Seating a nanobody on thioredoxin

A tryptophan stands just ahead of the catalytic cysteines of Loigolactobacillus thioredoxin, the target of this nanobody. Every structure and outcome here is a computed prediction, untested by experiment.

Target: MAVNSKATNFFSLIQQEWVLVDFWAAWCTPCQKTTPILLACEKEIPAVHVVRVNVDEEPTIAEKCQVQGLPTLMIFHNGKPVRRVAGYQPKERVRAALADLNVF

Starting binder: QVQLVESGGALVQPGGSLRLSCAASGFTWRSTFSRWYRQAPGKEREWVAGIDVLEDSHKYEDSVKGRFTISRDDARNTVYLQMNSLKPEDTAVYYCAKFTLTDDDFIKMYWGQGTQVTVSS

In silico complex, binder last:
């Protein structure tokens, strides 16, 4: 199950080996399409953990990660950002990015 | 070249009022979403109020409901936050943000640099 991050635990959560960070907001219609794709990737790829950051609730996290729009996917490896994908992407493109990074 | 500039922050006594402004420039004037956030000393930034122009809705964080009113002036490309019955707990740097639809799959975010509000006797 994806974990909703708060400022107090975000930096701990991204220390897991492979973390997909889903930046979203309730008013963001294309975000509704992205979240299910990331959850499916987490279910299918055991090494992947999904962390969701609501930018209305955690604007400081979004600012520190330099999020310039929604949805934004960031991929972290052992606490370091290695990939950023702005805007909605279909599941195949998300899985291709993970394969390029040798996640699976 | 989009810029957001907040103004109107000041020192005010408890119970007082202020109106903050967020003026946008360098913009085609089709912004559809606006938000106000604040950051108190030593605290994380938090959402305060927002306008969703497409749904014509105004929303507020519980602690400011009934005291703060968000509004806009489309002719001046400006969003306002009217703050009444101010409390020391409202002391913070206030930030505005605007969100612009670029296409069906992405919503661009713009932030201002903030304006200081201090509520103290």

Numbering is sequential along each chain. At the start, the binder's CDR3 runs along target Gln68 to Leu70 and reaches Trp27, Pro30 and Tyr88, while CDR1 and the framework meet the region around target Asp56. Each step modifies the best design so far, called the reference.

Binder Arg35, in CDR1, rests against target Trp27 and forms a salt bridge with Asp56. Would the binder be predicted to bind better or worse after R35V? Much worse. No reliable pose emerges, probably because the short, neutral valine leaves the target's carboxylate without its positive partner.

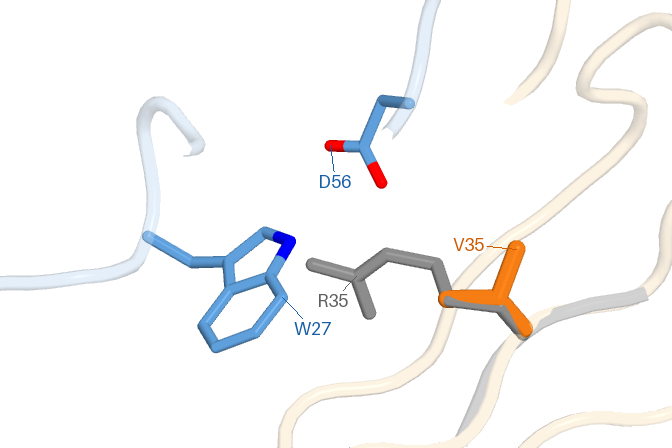
R35V is shown near target Trp27 and Asp56, with the old side chain gray, the new one orange and target residues blue. Throughout, dashed lines are the polar contacts of just the one model drawn; the discussion ignores those that don't recur across predictions.

Binder Phe33, also in CDR1, has no steady contact with the target. Can you tell whether F33S improves predicted affinity? Yes, greatly, and this becomes the reference. Serine only grazes target Trp27 and Asp56, but the pose shifts: binder Arg35 leaves Trp27 to hydrogen-bond with the backbone of target Val55, and binder Trp47 meets target Pro59. The bulky ring may have obstructed this seating.

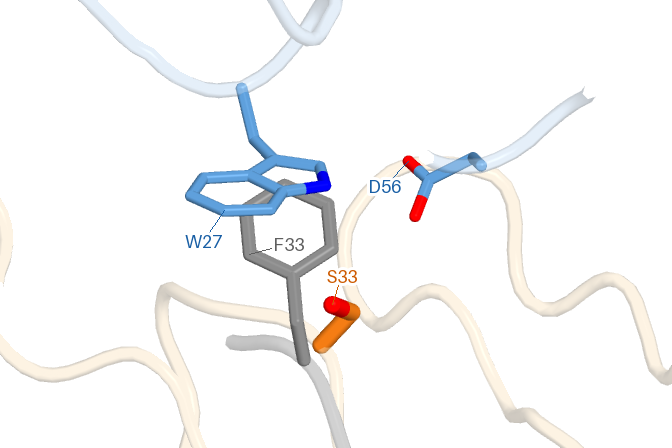
F33S is shown near target Trp27 and Asp56, with the old binder laid onto the new pose.

Binder Lys59, in CDR2, forms a salt bridge with target Glu57. True or false: K59N is expected to favor binding? False; it should be about the same, and the reference stays. Asparagine merely brushes target Asp56, so the bridge seems dispensable.

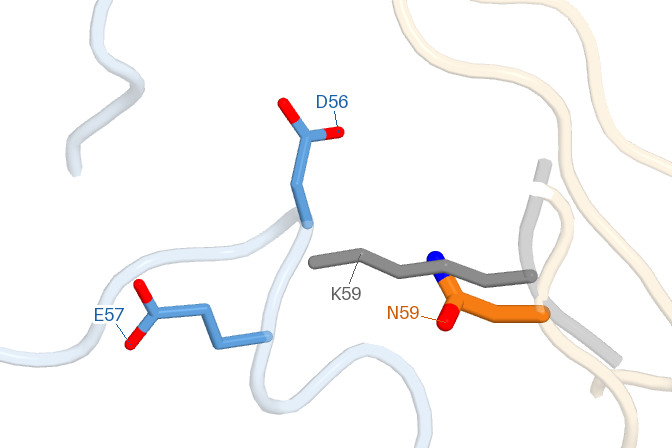
K59N is shown near target Asp56 and Glu57.

Binder Arg35 holds target Val55 and Asp56. In CDR2, Asp52 sits near the like charge of target Asp56 and Leu54 touches target Trp27, while CDR3's Lys108 skims target Gln68 and Gly69. Would R35H/D52M/L54W/K108L lose grip? Yes, its predicted grip loosens sharply, leaving no dependable pose. Losing the arginine could suffice, as R35V suggests, but the other substitutions may contribute.

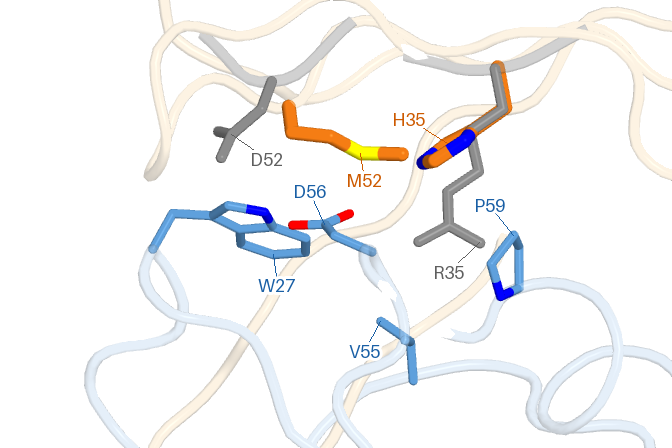
R35H and D52M are shown near target Trp27, Val55, Asp56 and Pro59.

Does K59Y, replacing the binder lysine paired with target Glu57, improve modelled binding? No, it makes it far worse, and the binder cannot be placed with confidence. Since asparagine is tolerated, the ring's bulk is a likelier cause than the lost charge.

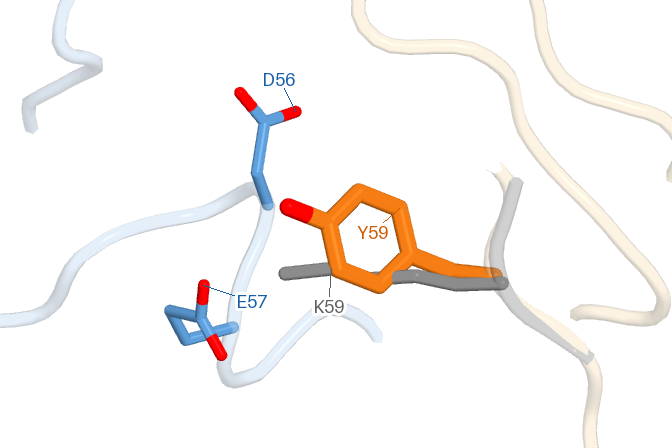
K59Y is shown near target Asp56 and Glu57.

Binder Ser33 and Arg35 face target Asp56. In CDR3, Phe106 covers target Gly69, Leu70, Ala86 and Gly87, and Ile107 lies against target Trp27, Cys28 and Pro30. Would predicted binding be better or worse after S33P/R35Q/F106V/I107T? Far worse, with no trustworthy pose. Both charge pairing and nonpolar surface are probably lost, so no single substitution can be blamed.

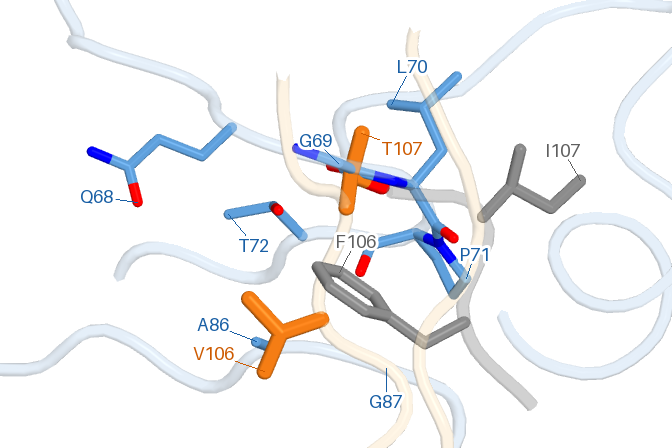
I107T and F106V are shown near target Gly69, Leu70, Ala86 and Gly87.

Binder Ser31 grazes target Trp27, and binder Asp52 neighbors target Asp56. In CDR3, Asp104 skims target Pro30, and Asp105 pairs with target Lys33 and bonds to the backbone of Tyr88. Could you say whether S31V/D52R/D104V/D105Q improves computed affinity? No, it holds steady, and the reference is kept. Binder Arg52 takes over the bridge to target Glu57 from binder Lys59, while Gln105 hydrogen-bonds to target Lys33 and keeps the backbone bond. Neither valine makes much contact, and the polar exchanges may roughly cancel.

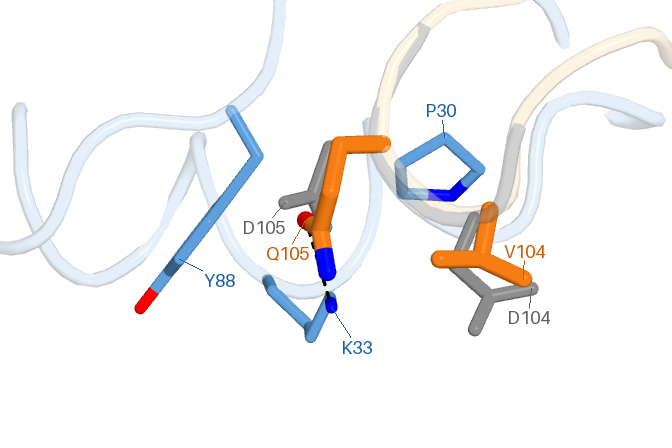
D105Q and D104V are shown near target Pro30, Lys33 and Tyr88.

Binder Ser33 and Leu54 border target Trp27, binder Asp105 engages target Lys33 and Tyr88, and CDR3's Met109 pairs its backbone with target Gln68. True or false: S33N/L54E/D105Y/M109L would favor binding in the prediction? False; it strongly disfavors it. With no convincing pose, the contacts cannot reveal which substitution is responsible.

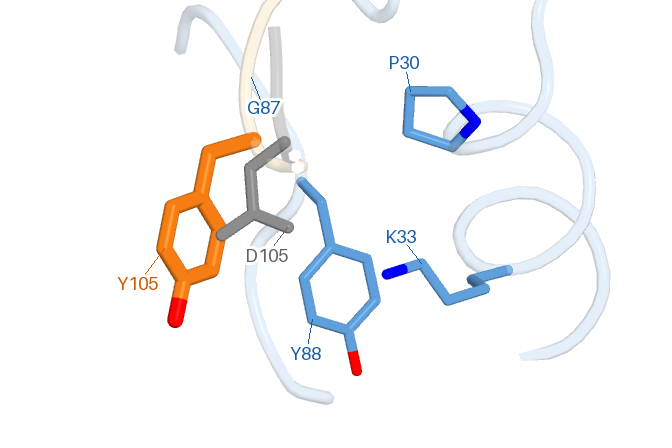
D105Y is shown near target Pro30, Lys33, Gly87 and Tyr88.

Binder Phe106 spans target Gly69, Leu70, Ala86 and Gly87. If F106Q were made, would it lose grip? Yes, the modelled grip loosens greatly. Glutamine retains only target Gly87. Glycines leave flat backbone exposed, which a broad aromatic ring probably covers far better than a flexible polar chain.

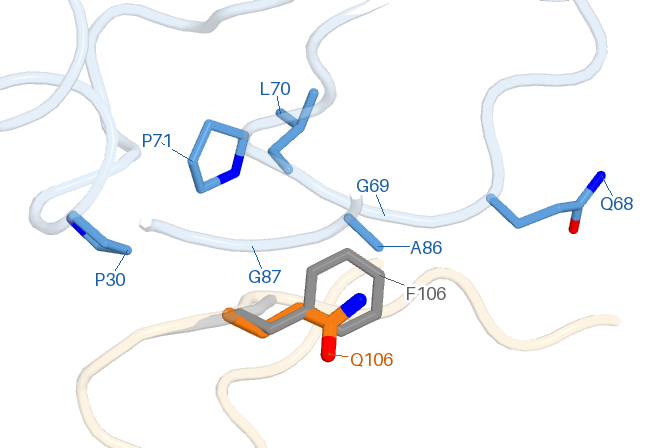
F106Q is shown near target Gly69, Leu70, Ala86 and Gly87.

Binder Thr32, in CDR1, touches target Trp27. Does T32L improve predicted binding? Yes, and it joins F33S in the reference. Leucine keeps that contact, while binder Asp52 now reaches target Trp27 and binder Leu54 meets target Ala26. A larger nonpolar side chain plausibly suits the indole ring and helps settle the neighboring loop.

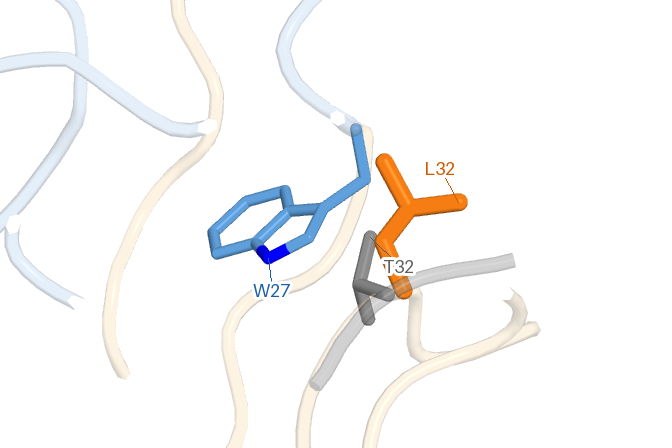
T32L is shown near target Trp27.

Binder Ile107 nestles against target Trp27, Cys28 and Pro30 and shares a backbone hydrogen bond with Leu70. Should we expect better or worse binding after I107F? Worse, apparently. Phenylalanine keeps all those contacts, but binder Asp52 loses target Trp27, hinting that the ring crowds the site.

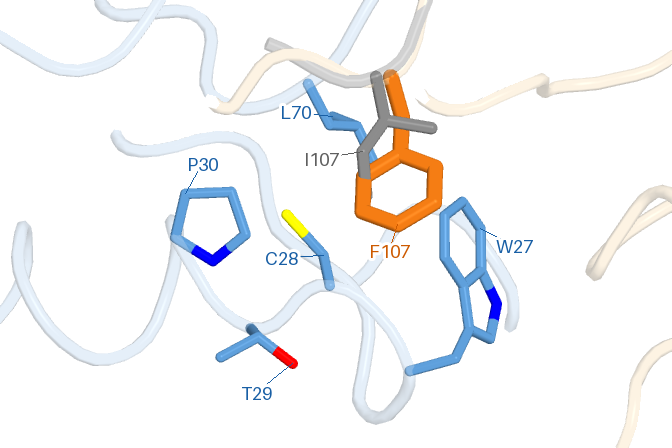
I107F is shown near target Trp27, Cys28, Pro30 and Leu70.

Can you tell whether I107V, shortening that same isoleucine beside target Trp27, Cys28 and Pro30, improves predicted affinity? No, it is steady, and isoleucine stays for this step. Valine gives up target Trp27 and Cys28 but keeps Pro30 and the backbone bond to Leu70. Binder Leu101 also comes against target Pro30, perhaps compensating.

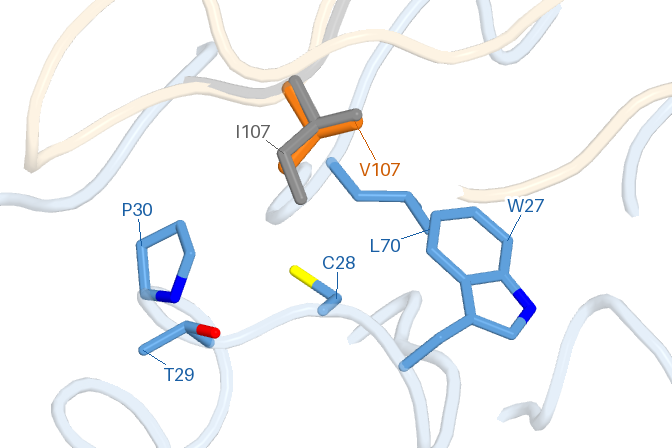
I107V is shown near target Trp27, Cys28, Pro30 and Leu70.

In the reference, binder Ser33, Leu54, Lys59 and Met109 contact target Trp27, Ala26, Glu57 and Gln68, respectively. True or false: S33H/L54I/K59Y/M109Y is predicted to favor binding? False; it fares far worse and finds no reliable pose. K59Y is already harmful alone, and histidine returns a ring to position 33, so either could contribute.

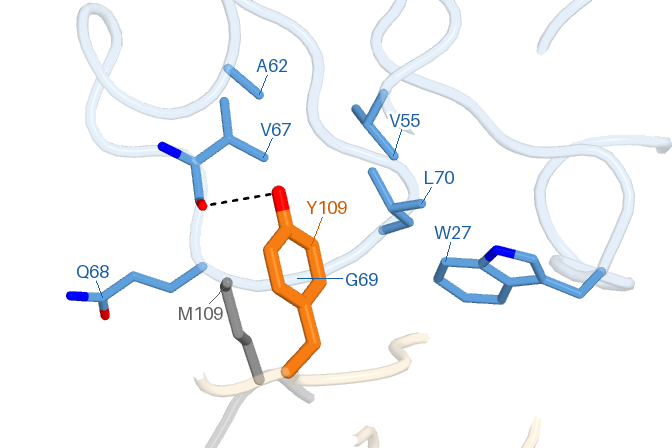
M109Y is shown near target Val67, Gln68, Gly69 and Leu70.

Binder Phe99, in CDR3, lies against target Trp27, Gly69 and Leu70. Would the F99S variant lose grip? Yes, its computed grip weakens greatly. Serine keeps only Trp27, while binder Leu32 loses that tryptophan and binder Arg35 loses target Val55. The ring appears to brace the pose as well as supply contacts of its own.

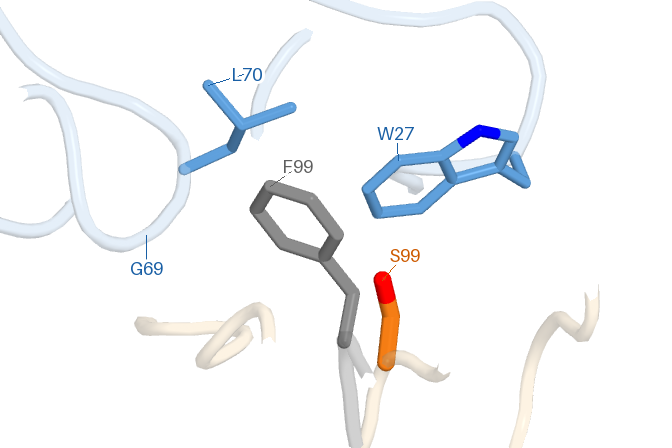
F99S is shown near target Trp27, Gly69 and Leu70.

Binder Ser33 rests on target Trp27. Does S33I improve expected binding? No, it makes it much worse. Isoleucine still touches the tryptophan, but binder Leu32 no longer does, and binder Arg35 lets go of target Val55. As with the original phenylalanine, bulk here seems to prevent the neighbors from seating.

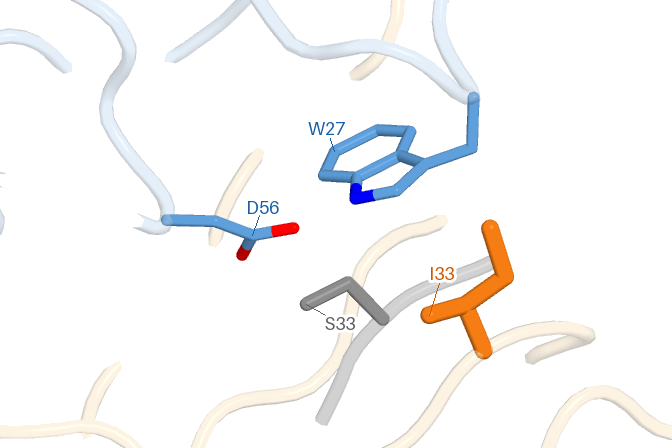
S33I is shown near target Trp27 and Asp56.

Binder Asp52 touches target Trp27 and lies near the negative charge of target Asp56. Would modelled binding be better or worse after D52Y? Worse. Tyrosine leans on Asp56 instead of Trp27, and binder Lys59 loses its contact with Asp56. The awkward bulk may outweigh any relief from repulsion.

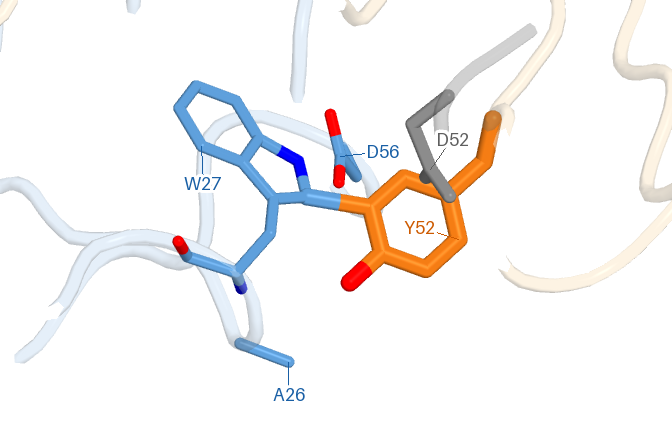
D52Y is shown near target Ala26, Trp27 and Asp56.

Binder Asp52 adjoins target Trp27 and Asp56, while binder Ile107 and Met109 pair backbones with target Leu70 and Gln68; CDR3's Thr102 has no steady contact. Could you say whether D52N/T102I/I107V/M109L improves predicted affinity? Yes, and all four substitutions enter the reference. Binder Asn52 keeps target Trp27 and hydrogen-bonds to Asp56. Binder Val107 and Leu109 preserve the backbone bonds, and Ile102 still lacks a steady partner. Trading repulsion for a hydrogen bond is a plausible explanation, especially as I107V alone is neutral, but no step isolates D52N.

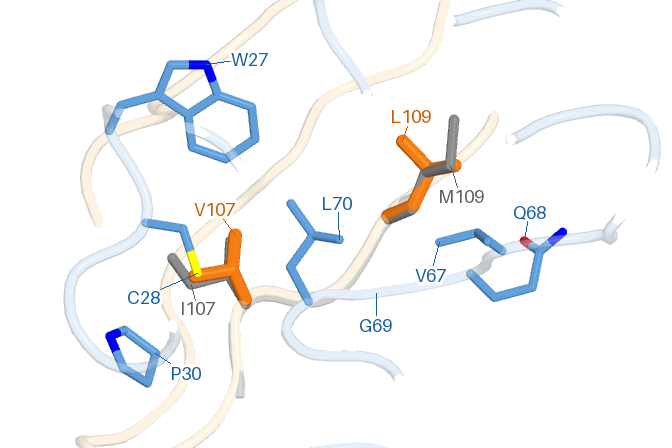
I107V and M109L are shown near target Trp27, Pro30, Gln68 and Leu70.

The best design carries T32L/F33S/D52N/T102I/I107V/M109L. It is predicted to bind far better than the start, through a confidently modelled interface.

Final binder: QVQLVESGGALVQPGGSLRLSCAASGFTWRSLSSRWYRQAPGKEREWVAGINVLEDSHKYEDSVKGRFTISRDDARNTVYLQMNSLKPEDTAVYYCAKFTLIDDDFVKLYWGQGTQVTVSS

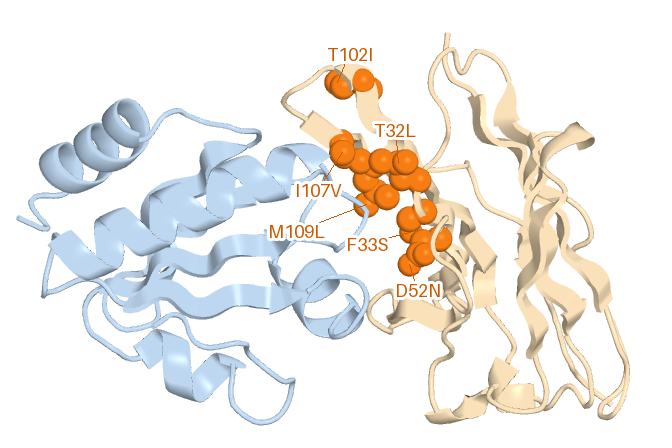
The final complex shows the target in pale blue and the binder in pale orange, with side chains that differ from the start as orange spheres.

The predictions favor a binder that surrounds target Trp27 without crowding it: nonpolar Leu32, aromatic Phe99 and a small serine at 33. Facing target Asp56, they favor the long, positive Arg35 and, less certainly, a compact neutral hydrogen-bond donor at 52.

In the binder's CDR3, they favor Phe106 over the target's glycine-rich patch, isoleucine or valine at 107, and backbone bonds from 105, 107 and 109 to target Tyr88, Leu70 and Gln68. They argue against removing binder Arg35, putting polar residues in place of the rings at 99 or 106, adding bulk at 33, or introducing aromatic rings at 52, 59 or 107.